Tyrosine-protein kinase from Onchocercidae: redesigning a minibinder one step at a time

The target is a tyrosine-protein kinase from Onchocercidae, and the sequence shown may be only one domain of it.

Target sequence: MGGGNLEDENYYHGLLPREDLLHLLVNEGDFLVRSSETAPNQPRQVIISILVEKRGAILRHIVVQQNVYGKYVTDARASFDSVPELIQFYQKCGEPVLNTVPNAILKRAITRPSWELRHETVIIENKIGEGEFGEVFSGKYKLPTGRMVEVAIKLAKTAETSKEKIKEMMKEARLMRNYEHPNVVRMYGVCVEHDPLLIVMELVSVL

Starting binder, 71 residues: NGIVLDDNDRPIPPGKKTTNDDDDIKKDKKIIKIVDKALKKLGKPSSEEERIKNKIFILLLIQYLIKLFSQ

Backbone model:
């Protein structure tokens, strides 16, 4: 949970896996906040991911913990009532979020790209398929222009969205995002704010 | 004190170096090469019917390759 308002922050990327971060964190000090499972069958933890060295694309991933008083910490030096306050503090003061990682400085918060869709823009309607790839539904997606379009929605079961399943789903979406081609199904984006994770794509009508 | 994670989002023991493994990126590039070759062979669709068929084929190919390289 990260202090109530974390999901409202533009730099919160939800359950987005590590493989997607290298496309987003480009300059030293670029950072984002995400959540991930850090031990099997344990609750997800809030993570600050930072590009600390552009040469070699070196990332550092630092867990935001809660102390015995319920306050948020990355380093014992300081504690905060929420993750957004923690981020604001370290961004403003320019000190490392963890002293043992001296180049972990928060310079620029990276906002969600256009392909990270909000769950509220997607309406799931009828199931149209299932199998090893998960379940597929028809639905509607509200474009940034406000116009509604028909879509196909690939959905993982919410209770079983493991780190491995997230990685697999996002790989499919990532590979399809590379294409703007008449022979490739159009990818609108993914919903990764929380479970259920969604892949939102063009509905191919005769399917 | 503070917790730093490795490439699999697992805690790094103090003093231990992380292994930077780019195998997933390399696998992605392999898949892209195969898909690009398939797209070249398909060419431009000549009808709506062919376009739909090609889209389904490429989608299934991508899904298959993801599973194949997960082994």
């Amino acid at each position: 949970m990260g202090g109530g308002n974390l999901e409202d922050e533009n730099y919160y990327h939800g359950l987005l896996p590590r493989e997607d971060l290298l496309h987003l964190l480009v300059n030293e000090g670029d950072f984002l906040v995400r959540s991930s499972e850090t031990a099997p069958n344990q609750p997800r933890q809030v993570i600050i991911s930072i590009l600390v060295e552009k040469r070699g694309a070196i990332l550092r991933h630092i867990v935001v913990q809660q102390n015995v008083y319920g306050k948020y910490v990355t380093d014992a030096r300081a504690s905060f009532d929420s993750v957004p306050e923690l981020i604001q503090f370290y961004q403003k003061c320019g000190e490392p979020v963890l002293n043992t990682v001296p180049n972990a400085i928060l310079k620029r918060a990276i906002t969600r790209p256009s392909w990270e869709l909000r769950h509220e823009t997607v309406i799931i309607e009828n199931k149209i398929g299932e199998g090893e790839f998960g379940e597929v539904f028809s639905g509607k997606y509200k474009l940034p222009t406000g116009r509604m379009v028909e879509v196909a929605i690939k959905l993982a079961k919410t209770a079983e969205t493991s780190k491995e399943k997230i990685k697999e789903m996002m790989k499919e979406a990532r590979l399809m995002r590379n294409y703007e081609h008449p022979n490739v199904v159009r990818m609108y984006g993914v919903c990764v704010e929380h479970d259920p994770l969604l892949i939102v794509m063009e509905l191919v009508s005769v399917l | 004190n503070g917790i730093v994670l490795d490439d699999n989002d697992r805690p790094i023991p103090p003093g231990k170096k992380t292994t930077n493994d780019d195998d997933d990126i390399k696998k992605d590039k392999k898949i892209i090469k195969i898909v690009d070759k398939a797209l070249k062979k398909l060419g431009k669709p000549s009808s709506e019917e062919e376009r739909i068929k090609n889209k389904i084929f490429i989608l299934l190919l991508i899904q298959y390759l993801i599973k194949l390289f997960s082994q």

The structures and the outcomes below were all computed, with a structure prediction model judging each interface, and nothing was measured in a lab.

The first step was G43L, in the loop between the binder's two helices. With G43L, the binder was predicted to bind the target less tightly. G43 had made a backbone hydrogen bond to N183, in a loop of the target. L43 lost that bond and kept only a marginal contact with N183, while the neighboring binder residue P45 lost its contact with the target's P182. Glycine has no side chain, so the likely problem is leucine's added bulk where the backbone had come close to the target. The starting design remained the working design.

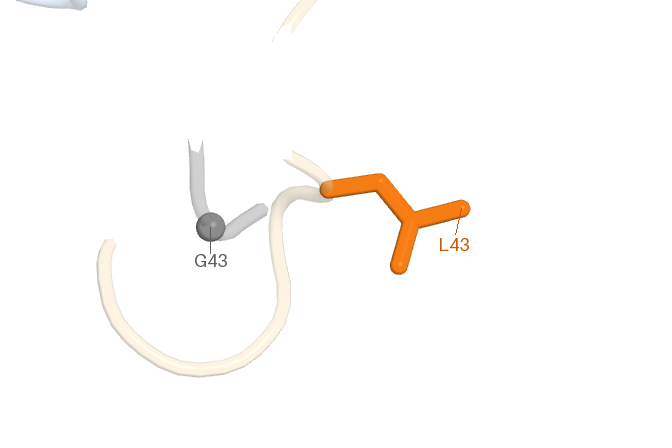
Close-up of binder edit G43L, with the old side chain in gray and the new one in orange; target residues would be blue, but none is close enough to be drawn. Dashes in these pictures mark polar contacts in a single prediction; the discussion ignores those that don't recur across predictions.

The second step paired I32L, on the binder's first helix, with L59Y, on its second. Following I32L/L59Y, the complex with the target was predicted to be about equally stable. I32 had touched the target's L175. L32 kept that contact, added N178 and Y179, and gained a backbone hydrogen bond to Y179. Y59 kept M176 and gained hydrogen bonds to K154 and E172, but gave up V185, and the binder's I66 lost its contact with K171. Gains and losses may have offset each other, though the pair can't show what either edit did alone. Neither was carried forward.

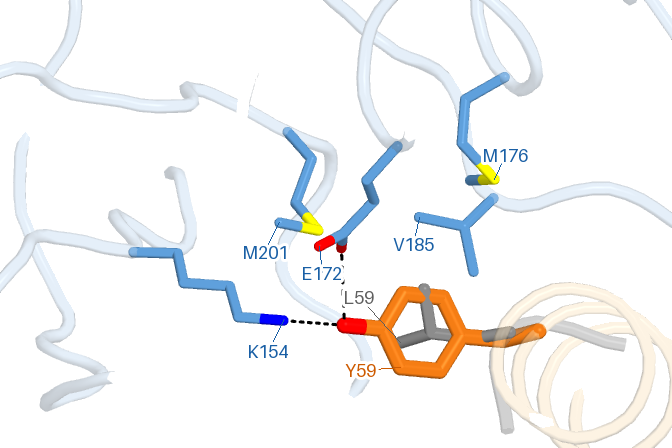
Close-up of binder edit L59Y with target residues K154, E172, M176, V185 and M201.

The third step was N54H/I56V, both on the second helix. Set against the working design, this variant was predicted to be inferior in its binding to the target. N54 had hydrogen-bonded to the target's N183, and H54 was left with only a slight contact there. I56 had rested on L207, while the shorter V56 only grazed V204. Nearby, G43 lost its backbone hydrogen bond to N183, P45 lost P182, and K55 lost some of its contact with E202; I58 gained V184. The weakened hold on N183 is a plausible cause, but the two edits can't be separated. Both were dropped.

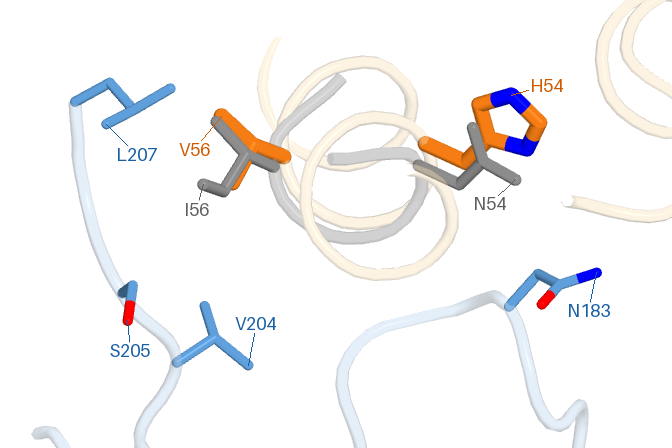
Close-up of binder edits N54H and I56V with target residues N183, V204, S205 and L207.

The fourth step was L39E, on the first helix. In this model, L39E left the binder far worse at binding the target. L39 had packed against Y179, H181 and V184 of the target. E39 kept H181 and gained a hydrogen bond to N183, but lost Y179 and V184. The likely reason is that a charged side chain is a poor replacement for a greasy one beside a valine and an aromatic ring. L39 stayed.

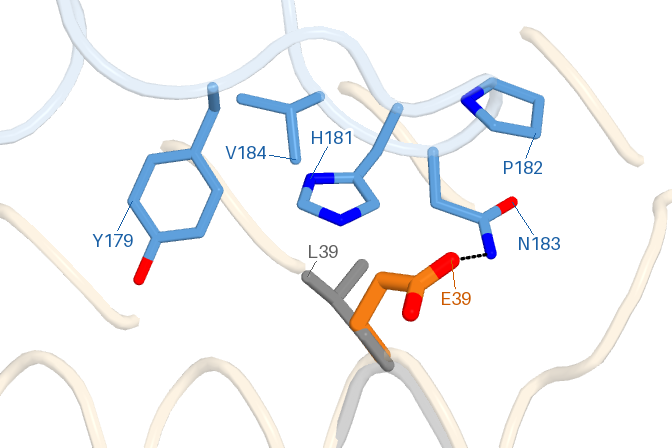
Close-up of binder edit L39E with target residues Y179, H181, P182, N183 and V184.

The fifth step joined K17V, in the loop ahead of the first helix, with a second try of I32L. Applied to the working design, K17V/I32L was predicted to favor binding. K17 had no steady contact with the target, and V17 made only a faint one with R60. L32 again reached L175, N178 and Y179, with a backbone hydrogen bond to Y179. The binder's N20 also gained a side-chain hydrogen bond to the backbone of A57. The wider contact at L32 may have helped, but I32L had brought no clear gain alongside L59Y, so the credit can't be assigned. Both edits were carried forward, and the working design now had V17 and L32.

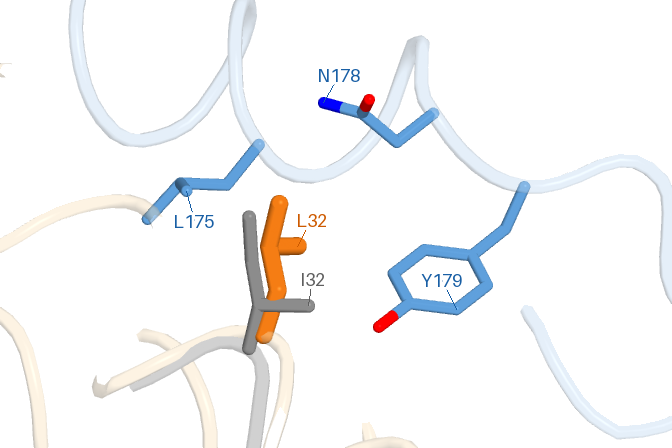
Close-up of binder edit I32L with target residues L175, N178 and Y179.

The sixth step was D28E, on the first helix. The predicted verdict on D28E was essentially unchanged binding. D28 had formed salt bridges with K171 and R174, on a helix of the target, and had touched L175. E28 kept the salt bridge with R174 and the contact with L175, but only packed against K171. The binder's D24 also lost its contact with E19. Both side chains are acids facing basic residues, which probably explains the small difference. D28 was kept.

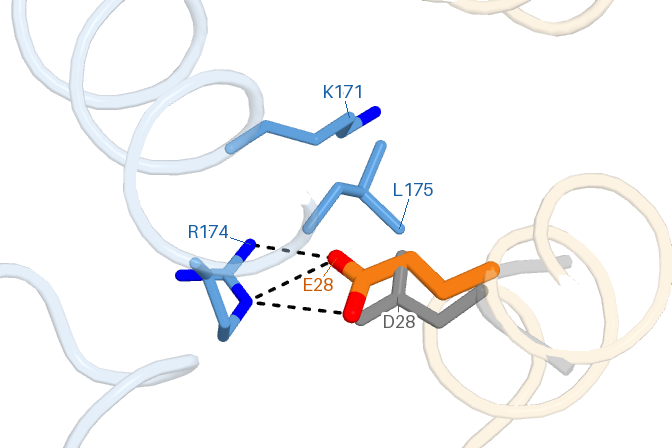
Close-up of binder edit D28E with target residues K171, R174 and L175.

The seventh step was I56L, on the second helix. With I56L, the binder was predicted to bind the target about as tightly as before. In the working design of that moment, I56 had no steady contact with the target, and L56 had none either. Exchanging two greasy side chains of similar size there would be expected to matter little. I56 was retained.

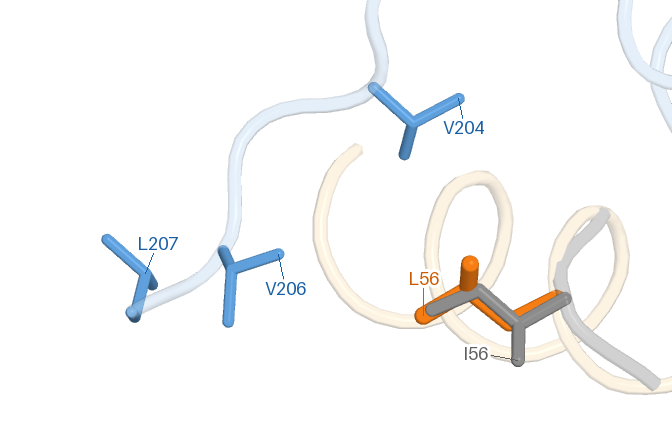
Close-up of binder edit I56L with target residues V204, V206 and L207.

The eighth step was R10Y/N20M, two edits in the binder's loops. Following R10Y/N20M, the complex was predicted to be about equally stable. R10's side chain had hydrogen-bonded to the backbone of the target's E37 and packed on T38, close to the like-charged K163. Y10 lost the hydrogen bond but touched both T38 and K163. M20 lost the hydrogen bond to A57's backbone and kept only a trace of contact. Relief from the like charge at K163 may have offset the lost bonds, though the pair leaves that open. Neither edit was adopted.

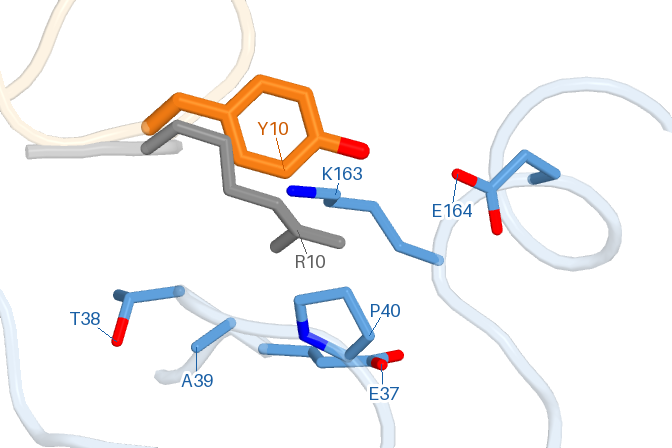
Close-up of binder edit R10Y with target residues E37, T38, A39, P40, K163 and E164.

The ninth step was K67H, near the end of the second helix. Set against the working design, the K67H variant was predicted to be all but indistinguishable in its binding. K67 had no steady contact with the target, and H67 came only marginally close to E132. Elsewhere, the binder's D24 gained a salt bridge with K167, with no clear benefit overall. With so little contact before or after, a small effect is unsurprising. K67 stayed.

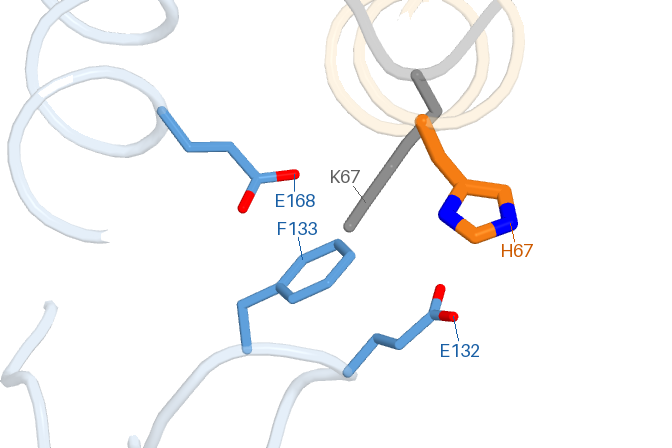
Close-up of binder edit K67H with target residues E132, F133 and E168.

The tenth step was I52V, on the second helix. In this model, I52V left the binder neither clearly better nor clearly worse at binding the target. Both I52 and V52 packed on V204, in a loop of the target. Valine is slightly smaller but just as greasy, which probably suits this contact equally well. I52 remained.

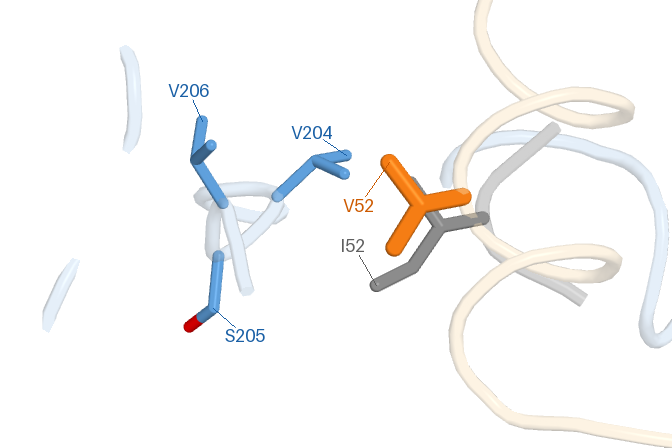
Close-up of binder edit I52V with target residues V204, S205 and V206.

The eleventh step was D21E, in the loop before the first helix, together with L42W, near that helix's end. Applied to the working design, D21E/L42W was predicted to disfavor binding. D21 had made a backbone hydrogen bond to the target's R18, and E21 had no steady contact. W42 still packed on N183, as L42 had. D24 gained a salt bridge with K167 and I52 gained V206, yet the result was worse. The lost bond to R18 is one candidate and tryptophan's bulk another, and the contacts don't decide between them. Both edits were left out.

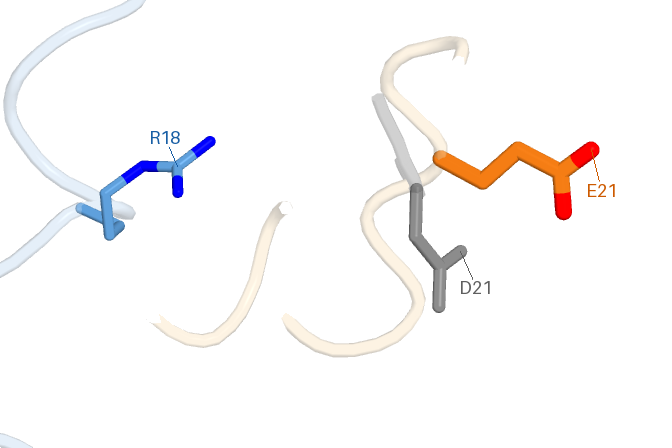
Close-up of binder edit D21E with target residue R18.

The twelfth step was D7Y/N54S, one edit in an early loop and one on the second helix. The predicted verdict on D7Y/N54S was little or no change in binding. D7 had formed a salt bridge with the target's R18; Y7 lost it but made a backbone hydrogen bond to the same residue. S54 still packed on N183 without N54's hydrogen bond, and L39 gained a contact with N183. That replacement contact may have softened the losses. D7 and N54 were both kept.

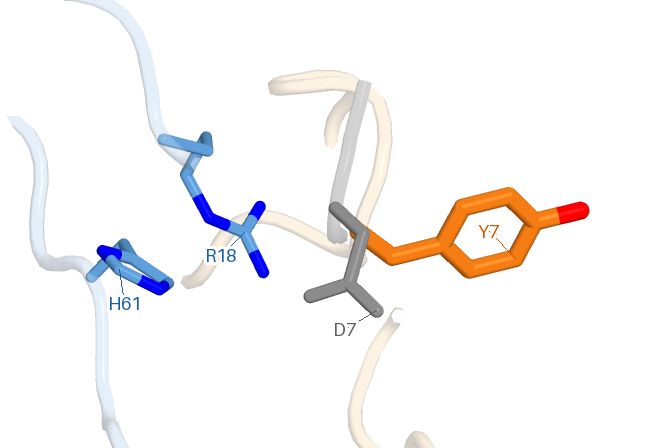
Close-up of binder edit D7Y with target residues R18 and H61.

The thirteenth step was I66D, on the second helix. With I66D, the binder was predicted to bind the target less tightly. I66 had packed on K171, E172 and L175 of the target. D66 gained a salt bridge with K171 but lost its contact with E172. The new salt bridge probably didn't repay the loss of a greasy side chain beside L175, and aspartate's charge is also the same as that of E172. I66 stayed.

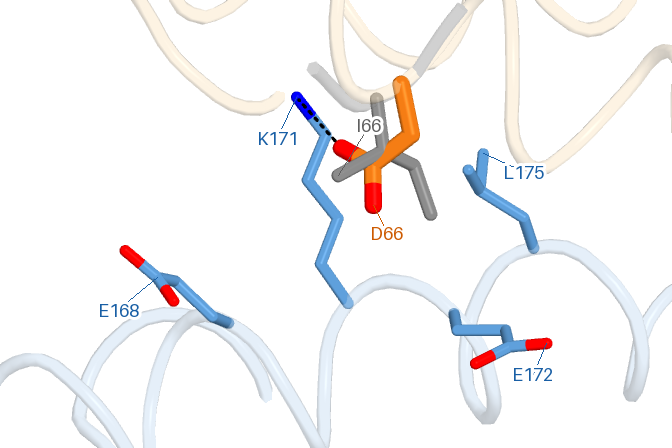
Close-up of binder edit I66D with target residues E168, K171, E172 and L175.

The fourteenth step was N20E, in the loop before the first helix. Following N20E, the complex with the target was predicted to be more stable. N20 had hydrogen-bonded to the backbone of A57. E20 gave that up for a salt bridge with R18, a hydrogen bond to H61 and packing on L22. D24 gained a salt bridge with K167 and L39 gained N183, while D7 lost its salt bridge with R18. An acid facing the basic R18 is the likeliest source of the improvement. N20E was carried forward, so the working design now had V17, E20 and L32.

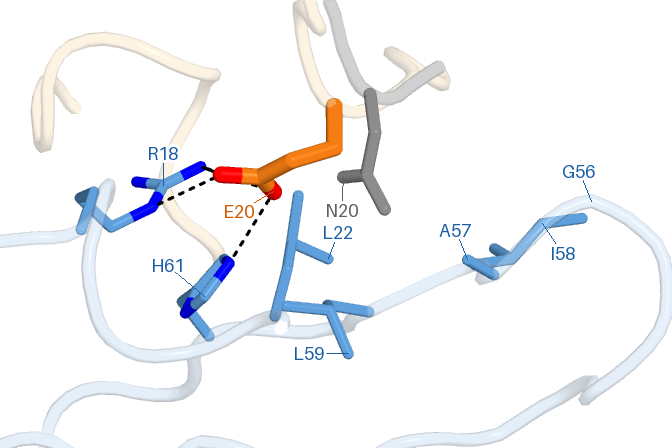
Close-up of binder edit N20E with target residues R18, L22, G56, A57, I58, L59 and H61.

The fifteenth step was Q63E, on the second helix. Set against the working design, the Q63E variant was predicted to bind the target about equally well. Q63 had hydrogen-bonded to E172. E63 formed a salt bridge with K154 and touched F133, but sat near the like-charged E172. The binder's I25 lost L22, L39 lost N183, and I52 gained V206. The attraction to K154 may have been balanced by repulsion from E172. Q63 was retained.

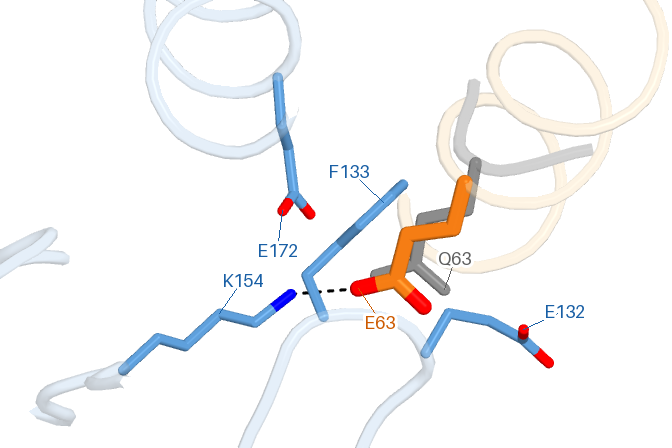
Close-up of binder edit Q63E with target residues E132, F133, K154 and E172.

The sixteenth step was R51M, at the second helix. In this model, R51M left the binder about as good at binding the target as it had been. R51 had formed a salt bridge with E202, in a loop of the target. M51 lost it and packed on P182 instead, while L39 lost its contact with N183. A greasy contact may have stood in for the charged one. R51 stayed.

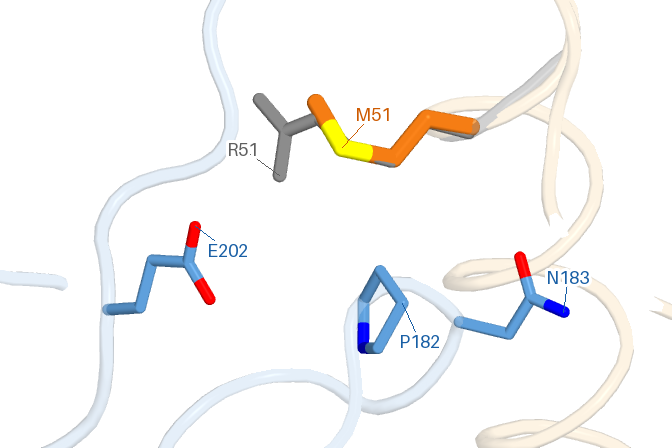
Close-up of binder edit R51M with target residues P182, N183 and E202.

The seventeenth step was L39Y/L59I, with one edit on each helix. Applied to the working design, L39Y/L59I was predicted to disfavor binding strongly. Y39 kept Y179, H181 and V184 but lost N183. I59 kept M176 and added V185. Elsewhere on the first helix, L32 lost N178 and its backbone hydrogen bond to Y179, and D36 lost its hydrogen bond to Y179. Tyrosine's extra size at position 39 may have disturbed this region, but L59I came with it and the blame can't be divided. Neither edit was kept.

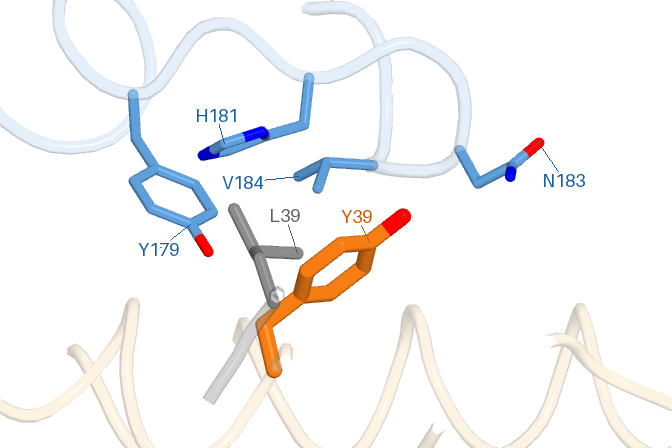
Close-up of binder edit L39Y with target residues Y179, H181, N183 and V184.

The eighteenth step was I52V again, now in the design carrying E20. The predicted verdict on I52V was once more nearly unchanged binding. I52 had packed on V204 and S205; V52 kept V204 and lost S205, and L39 lost N183. The greasy contact with V204 survived, which may be what counts here. I52 was kept.

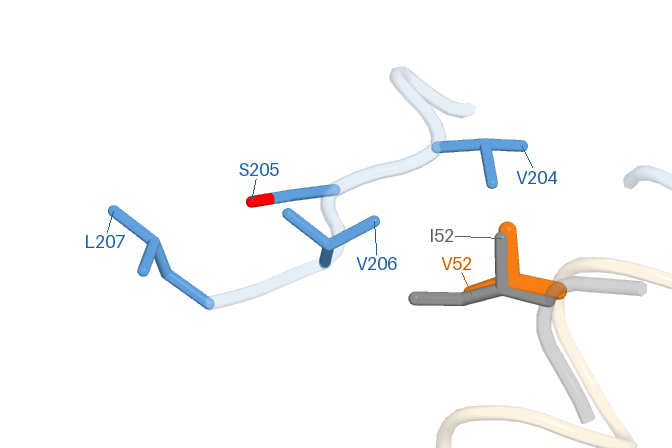
Close-up of binder edit I52V with target residues V204, S205, V206 and L207.

The best design overall was therefore the one reached at the fourteenth step: the starting binder with K17V, N20E and I32L. It was predicted to bind better than the start.

Final binder: NGIVLDDNDRPIPPGKVTTEDDDDIKKDKKILKIVDKALKKLGKPSSEEERIKNKIFILLLIQYLIKLFSQ

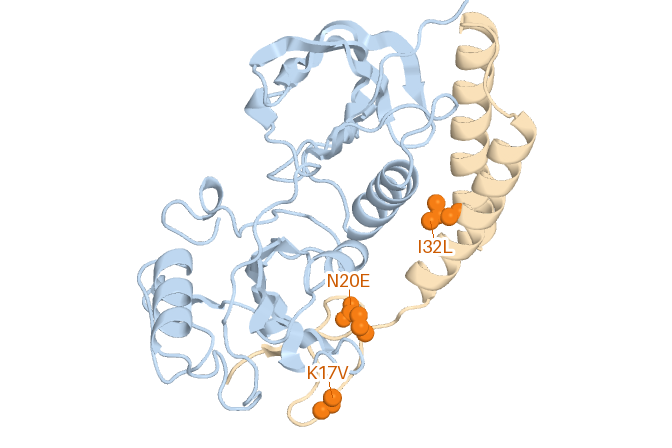
The whole final complex, with the target in pale blue, the binder in pale orange, and the side chains that differ from the start shown as orange spheres.

What the predictions favor on this target is a greasy core with well-placed charges around it. Position 39 of the binder is the most sensitive one tried. It favors leucine against the target's Y179, H181 and V184: glutamate alone was strongly unfavorable, and tyrosine was too, though only in company with L59I. Position 66 favors isoleucine over aspartate beside L175, even with K171 there to pair with the acid. Position 52 accepts isoleucine or valine against V204. At position 32, leucine reaches more of the target than isoleucine, but its benefit was never isolated from K17V.

Charge pays best where it meets its opposite. Glutamate at position 20, facing R18 and H61, is the clearest single gain. At position 28, either acid serves against the basic K171 and R174. A new salt bridge is no guarantee, however, as positions 63 and 66 show.

In the loop between the helices, position 43 favors glycine, which lets the backbone bond to N183. Position 54 also meets N183, but its needs are less certain: histidine came with a worse result and serine with a neutral one, each alongside another edit. Positions 51 and 67 tolerated the changes tried. The things to avoid are charge in place of the greasy contacts at 39 and 66, and bulk at 43. The binder's I3, L5 and D9 also make contacts in the final model, but they were never varied, so their importance remains untested.